The target is Bola-like protein.

Target sequence: MFLRAAFRRPLRPTLLPSRLLATTPIRASAPSSAAQAPSSTVAPQQPALTKPTDLDAEESAIWDQLVANLSPTALTVRDVSGGCGSMYAIDVVSPAFKGVSLLKQQRMVNAVLGDRVKSWHGLQLRTKAA

Starting binder sequence: SLRRIYRAMAELERLIVEFYSKLGITMVFPPVPDSEIPKIFRAYGSLLREIEETARRHPELQRDFEEIRRAFEELRRLLAQ

Modelled complex:
Amino acid sequence: MFLRAAFRRPLRPTLLPSRLLATTPIRASAPSSAAQAPSSTVAPQQPALTKPTDLDAEESAIWDQLVANLSPTALTVRDVSGGCGSMYAIDVVSPAFKGVSLLKQQRMVNAVLGDRVKSWHGLQLRTKAA
Amino acid sequence: SLRRIYRAMAELERLIVEFYSKLGITMVFPPVPDSEIPKIFRAYGSLLREIEETARRHPELQRDFEEIRRAFEELRRLLAQ
């Protein structure tokens, strides 16, 4: 009932585990030579973003809104609540996230989603700079 | 009681947040009005299936999945009363 019940936003995920895990492969490994080999001939960043044909109406609206506002190079939108429209998993890869902290990337996505989030009861979010 | 249901929901949600944080994925659960609890319970069930599949690909998370499953069953038990 105390202050522990008030910890709806766990402090640990914002500072340590997820950020360290996400940044370890990018950080300071001495992969100067490795960075040269895969990035110059990479095909995954060339394809135009293709909207899935199996999105329901709300997923489709979310997709369109994110595309219009973040110009993603890869995007996934899924209702993970079994079609109830209450929980969404969103994975966004966008050049708009370059040089932007993970927390701020997530805030940018939330700002685009706007009032939709008020009716949701779960959001799974992954963001990455293109 | 409703208070116990909210505690069980909070515990379940905490475990799910921890599970996904170990995969670098942010999971957030906004507050739920009382009238939405049956809807969110169905959603937890669907999410549990996705968590189970994910844990199969990440054996180090099997214990985390088992904790989540137990918390879900406790919530189900409370809602059946």

All structures and binding effects described here are computed predictions, not experimental measurements.

## Round 1

The E18→Y, Y20→R, E50→D variant is predicted to bind far worse than the starting design. In the starting binder's first helix, E18 has no stable target contact and Y20 rests against target Q124. In its second helix, E50 forms a salt bridge with target R78 and touches V80. Aspartate keeps the charge with less reach, but the variant cannot be placed reliably, and no single substitution can be blamed.

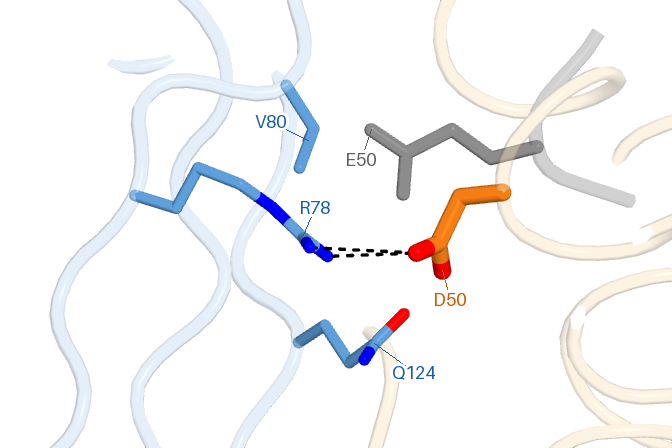
E50→D near target R78, V80 and Q124, with the old side chain gray, the new one orange and target residues blue. Here and below, any dashes link polar atoms that lie close in one sampled model; the text counts only contacts that most of the models share.

## Round 2

With K22→R, P31→E and S46→P, the complex is likely far looser than with the starting design. Binder K22 makes no lasting contact, loop residue P31 grazes target H121, and S46 lies against target S81. Proline at 46 could distort the second helix, although the modelled pose is too uncertain to show this.

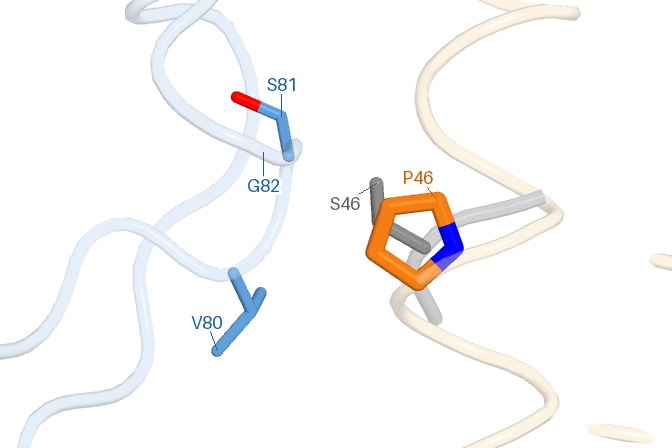
S46→P with target V80, S81 and G82.

## Round 3

M27→F gives a far poorer predicted binder than the starting design. M27, on the binder's strand, lies across target strand residues G122, L123 and Q124. The variant has no dependable pose, suggesting that a rigid ring fits this surface less well than flexible methionine.

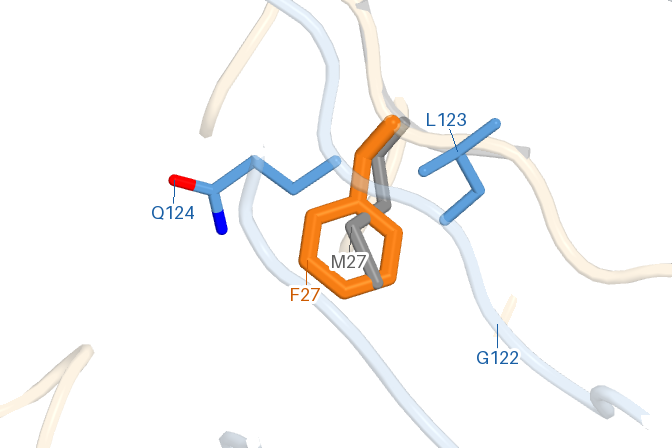
M27→F with target G122, L123 and Q124, the variant overlaid on the earlier pose.

## Round 4

Between the starting design and the L23→M, V28→Y, E50→P variant, the predictions favor the starting design. Binder L23 only brushes target R126, while V28 pairs through its backbone with target L123. Proline at 50 cannot form the salt bridge to target R78 and may strain the helix, but the new contacts are unresolved.

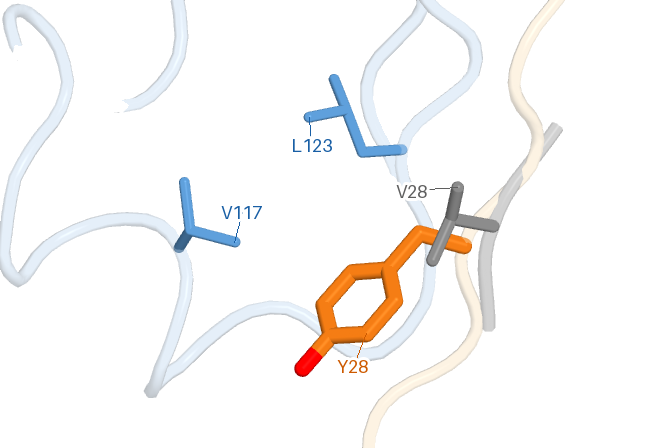
V28→Y with target V117 and L123.

## Round 5

The combination Y20→F, P33→D and S46→P is expected to bind far more weakly than the starting design. It removes the hydroxyl from the binder ring beside target Q124, charges a loop position that skims H121, and puts a helical proline next to S81. No reliable pose emerges to distinguish these effects.

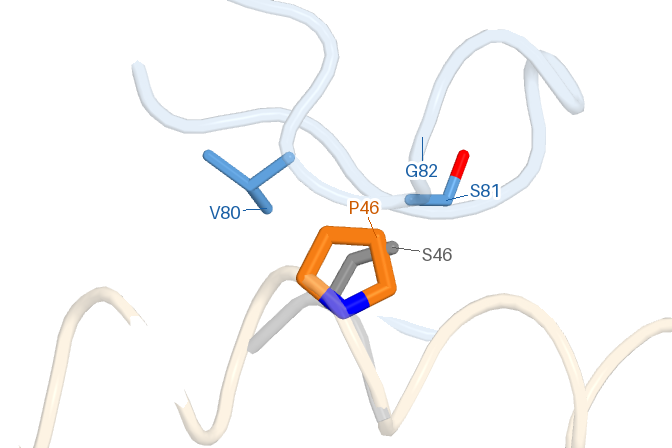
S46→P with target V80, S81 and G82, the variant overlaid on the earlier pose.

## Round 6

Variant S46→A behaves in the model as the equal of the starting design. Alanine touches target S81 as serine does, so the hydroxyl appears dispensable. Binder Y20 gains a hydrogen bond to target Q124 without evident benefit, and the starting design is retained.

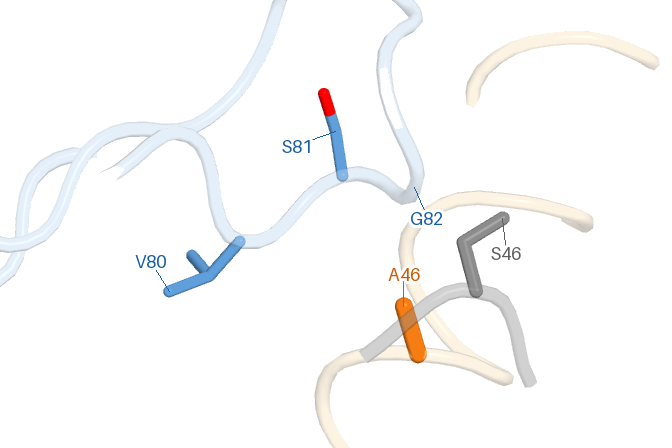
S46→A with target V80, S81 and G82.

## Round 7

The Y20→S variant looks, by prediction, like a far worse binder than the starting design. Tyrosine reaches from the first helix to target Q124, whereas the serine variant cannot be positioned with confidence. A hydroxyl on a short side chain seems unable to replace the large aromatic residue.

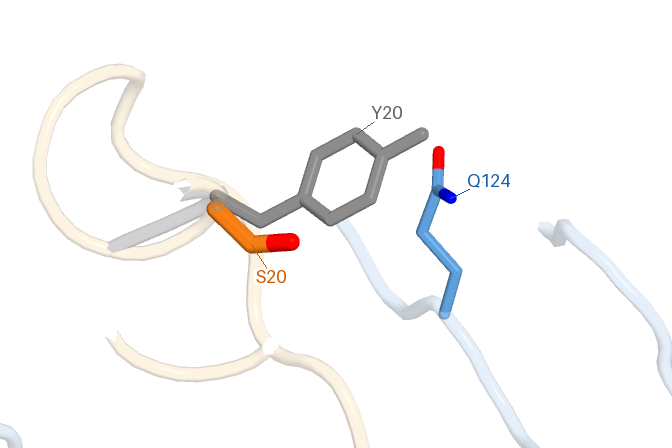
Y20→S with target Q124, the variant overlaid on the earlier pose.

## Round 8

The complex bearing Y20→I, K22→I and A43→L is likely much looser than the starting one. Binder Y20 again loses its ring, and K22 has no regular target partner. A43 sits against target S81 and M87, where leucine may be too large. The pose is uncertain and the cause unassigned.

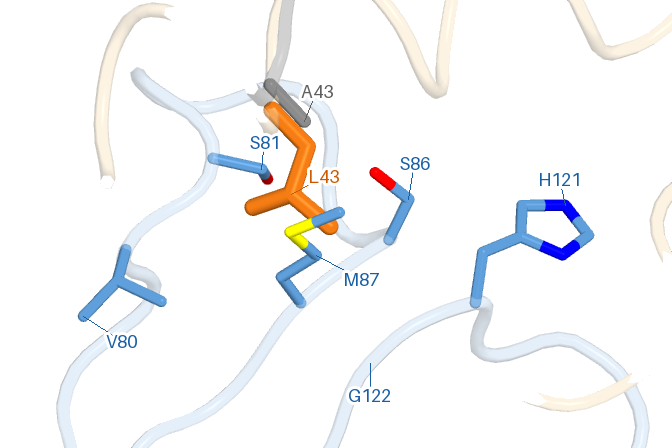
A43→L with target V80, S81, S86, M87, H121 and G122, the variant overlaid on the earlier pose.

## Round 9

P30→A is predicted to bind better than the starting design and becomes the best design so far. In the loop following the binder's strand, proline touches target H121 but has no amide hydrogen to donate. Alanine keeps the contact and adds a main-chain hydrogen bond with H121, plausibly extending the strand pairing. The pose shifts, and binder I40 leaves target M87.

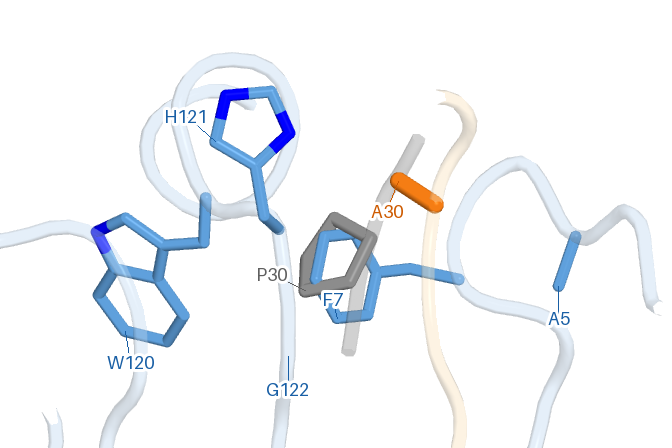
P30→A with target A5, F7, W120, H121 and G122.

## Round 10

Of the best design so far and the G24→Q, M27→L, K39→F variant, the former is the far better predicted binder. Binder position 24 stays free of stable contacts. In a shifted pose, L27 keeps target L123 and Q124 but loses G122, while F39 adds target S86 to lysine's contact with C84. A poorer fit at 27 would agree with round 3, but is not isolated here.

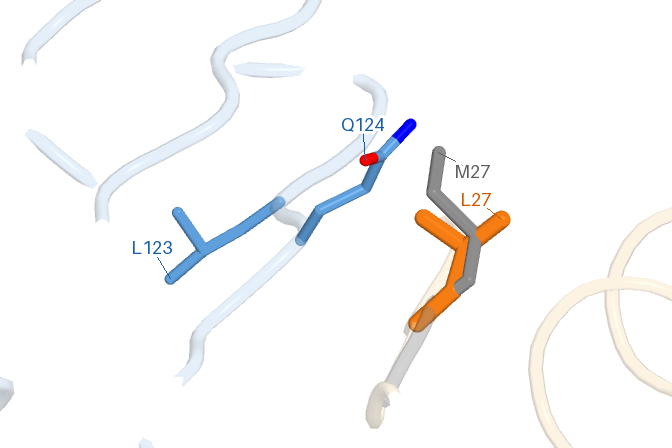
M27→L with target L123 and Q124, the old binder overlaid on the new pose.

## Round 11

E50→I makes a far stronger predicted binder than the best design so far and is carried forward. The binder gives up its salt bridge to target R78, the pose adjusts, and isoleucine settles against target V80. Burying nonpolar surface here seems to be worth more than the ion pair, which competes with water.

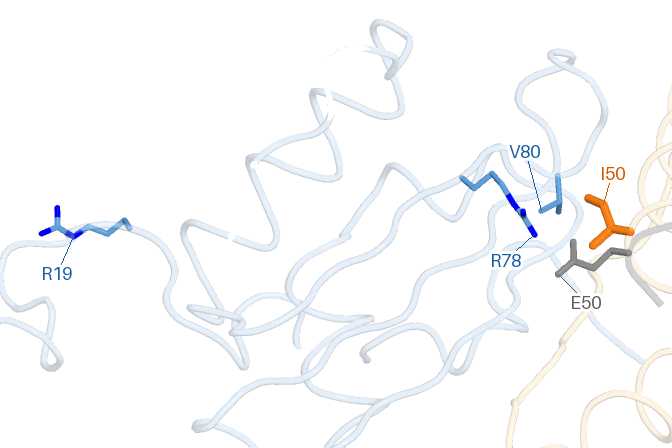
E50→I with target R19, R78 and V80.

## Round 12

Variant A30→F, P31→E, S46→P is modelled as a weaker binder than the best design so far. F30 preserves the backbone bonding to target H121 and also reaches V117, G122 and L123. E31 has no stable partner, and P46 touches target S81 and G82. As the pose moves, binder M27 loses G122. That loss or the helical proline may outweigh the added contacts, but the effects cannot be separated.

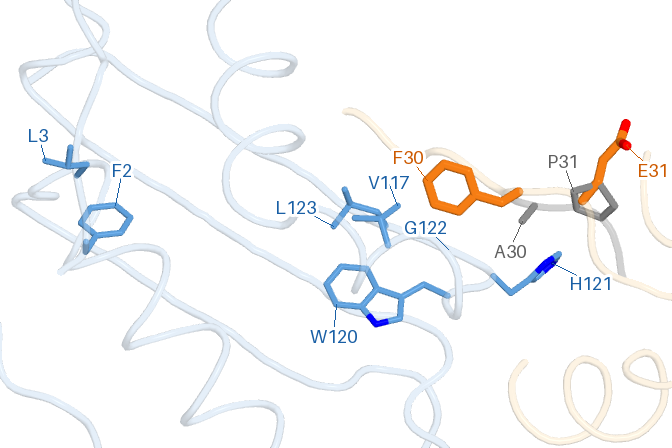
A30→F and P31→E with target F2, L3, V117, W120, H121, G122 and L123.

## Round 13

The L15→R, V28→T, S46→A variant looks stronger in the predictions than the best design so far, and all three substitutions are kept. Threonine, β-branched like valine, maintains the strand pairing with target L123 and adds a side-chain hydrogen bond to its backbone, while valine's contact with target F7 is lost. Binder position 15 has no stable contact before or after, and A46 still meets target S81. T28 is a plausible contributor, though it is never tested alone.

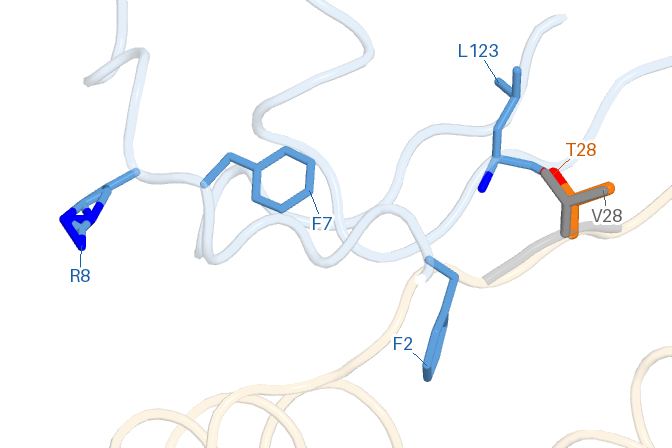
V28→T with target F2, F7, R8 and L123.

## Round 14

With L23→Q, the complex is likely about as tight as with the best design so far, which is retained. The pose shifts and leucine's glancing contact with target R126 disappears, suggesting that this contact contributes little.

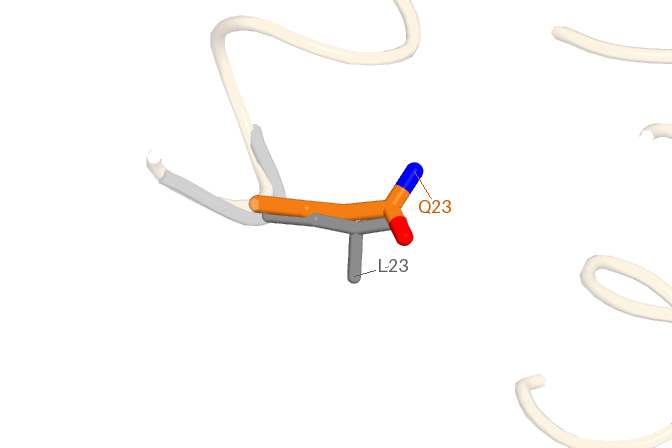
L23→Q, with no target residue close enough to be drawn.

## Round 15

The I40→L, A43→V, I50→K variant is predicted to bind far worse than the best design so far. Along the second helix, L40 loses target H121, while V43 keeps S81 and M87. K50 keeps V80 but loses isoleucine's contact with R78, whose positive charge may repel it. In the altered pose, binder M27 trades G122 and L123 for M87, and binder Y44 leaves M87. The disruption is broad and cannot be traced to one substitution.

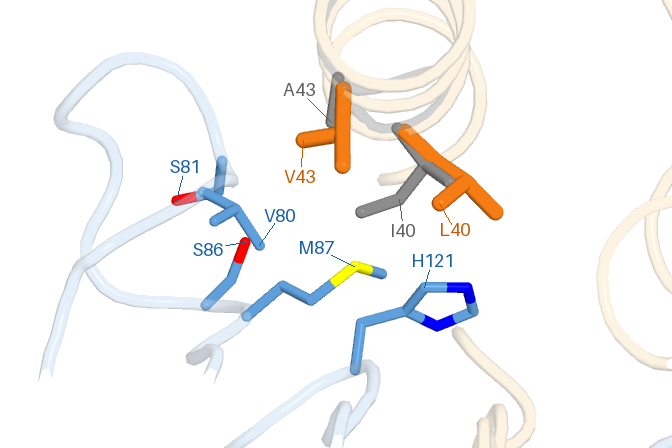
A43→V and I40→L with target V80, S81, S86, M87 and H121, the old binder overlaid on the new pose.

## Round 16

Between the best design so far and its L23→A variant, the variant is the poorer predicted binder. The pose shifts, and a backbone hydrogen bond to target R126 replaces leucine's faint contact, which does not explain the decline. Since glutamine is tolerated, a longer side chain may help support the binder's own structure.

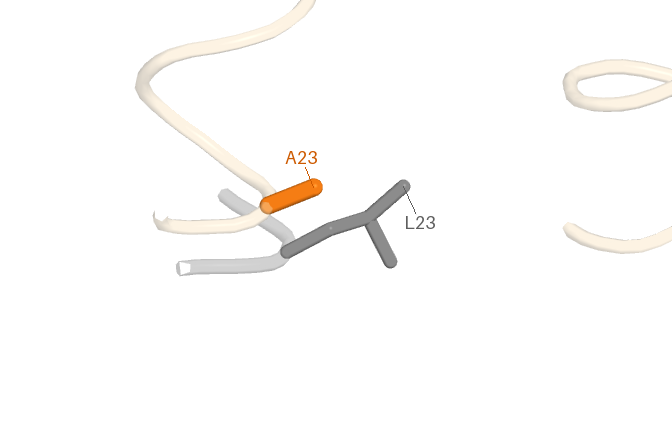
L23→A, with no target residue close enough to be drawn.

## Round 17

Y44→Q is expected to bind about as well as the best design so far and is not adopted. Tyrosine in the second helix rests on target M87, whereas glutamine only skims M87 and H121. Binder F29 and A43 also leave M87 as the pose changes, but binder L47 moves onto it, perhaps compensating.

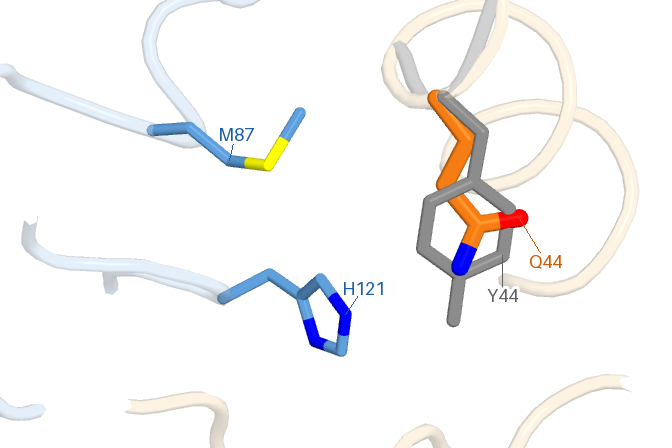
Y44→Q with target M87 and H121, the old binder overlaid on the new pose.

## Round 18

Variant E13→Y is computed to be a weaker binder than the best design so far. From the first helix, glutamate forms a hydrogen bond with target H121, while tyrosine finds no lasting partner. The pose shifts, separating binder F29 and A43 from target M87 and binder K39 from C84. The glutamate may therefore help hold the binder's orientation.

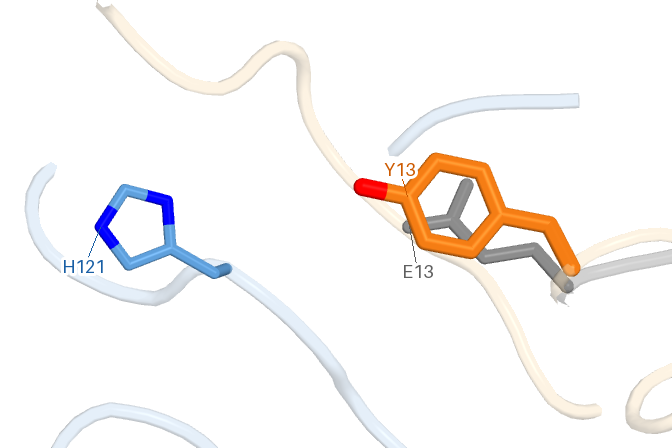
E13→Y with target H121.

## Final design and target preferences

The best design overall is that of round 13, carrying L15→R, V28→T, P30→A, S46→A and E50→I. It is predicted to bind far better than the starting design, with a confidently modelled interface.

Final binder sequence: SLRRIYRAMAELERRIVEFYSKLGITMTFAPVPDSEIPKIFRAYGALLRIIEETARRHPELQRDFEEIRRAFEELRRLLAQ

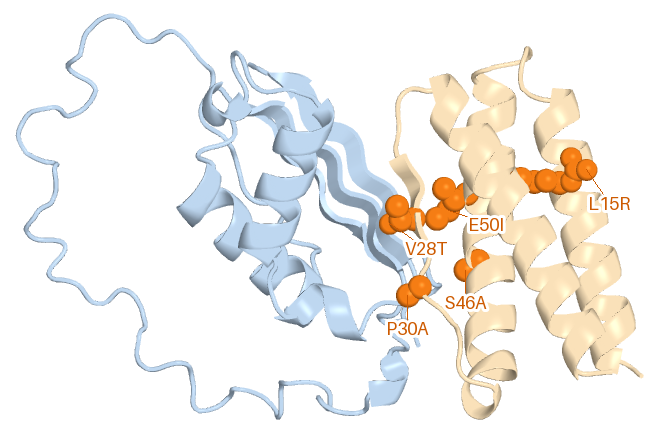
The final complex, with the target pale blue, the binder pale orange and side chains that differ from the start as orange spheres.

The predictions favor a binder strand paired with the target's edge from H121 to L125. Binder T26 bonds with target Q106 and the L125 backbone, flexible M27 covers G122 to Q124, and T28 bonds with the L123 backbone. At position 30, alanine is preferred to proline, probably for its free amide. From the first helix, the predictions favor tyrosine at 20 against target Q124 and glutamate at 13 bonding with H121.

The second helix is best served by mostly nonpolar side chains: I40 against target H121, small A43 and A46 against S81, and L47 and I50 against V80. Isoleucine at 50 is strongly favored over the salt-bridging glutamate. Target M87 is covered by binder F29, A43 and Y44, although glutamine is tolerated at 44.

The clearest substitutions to avoid are phenylalanine at 27 and serine at 20, followed by alanine at 23 and tyrosine at 13. Proline in the second helix, larger residues at 43 and lysine at 50 also appear unfavorable, but these occur only alongside other changes.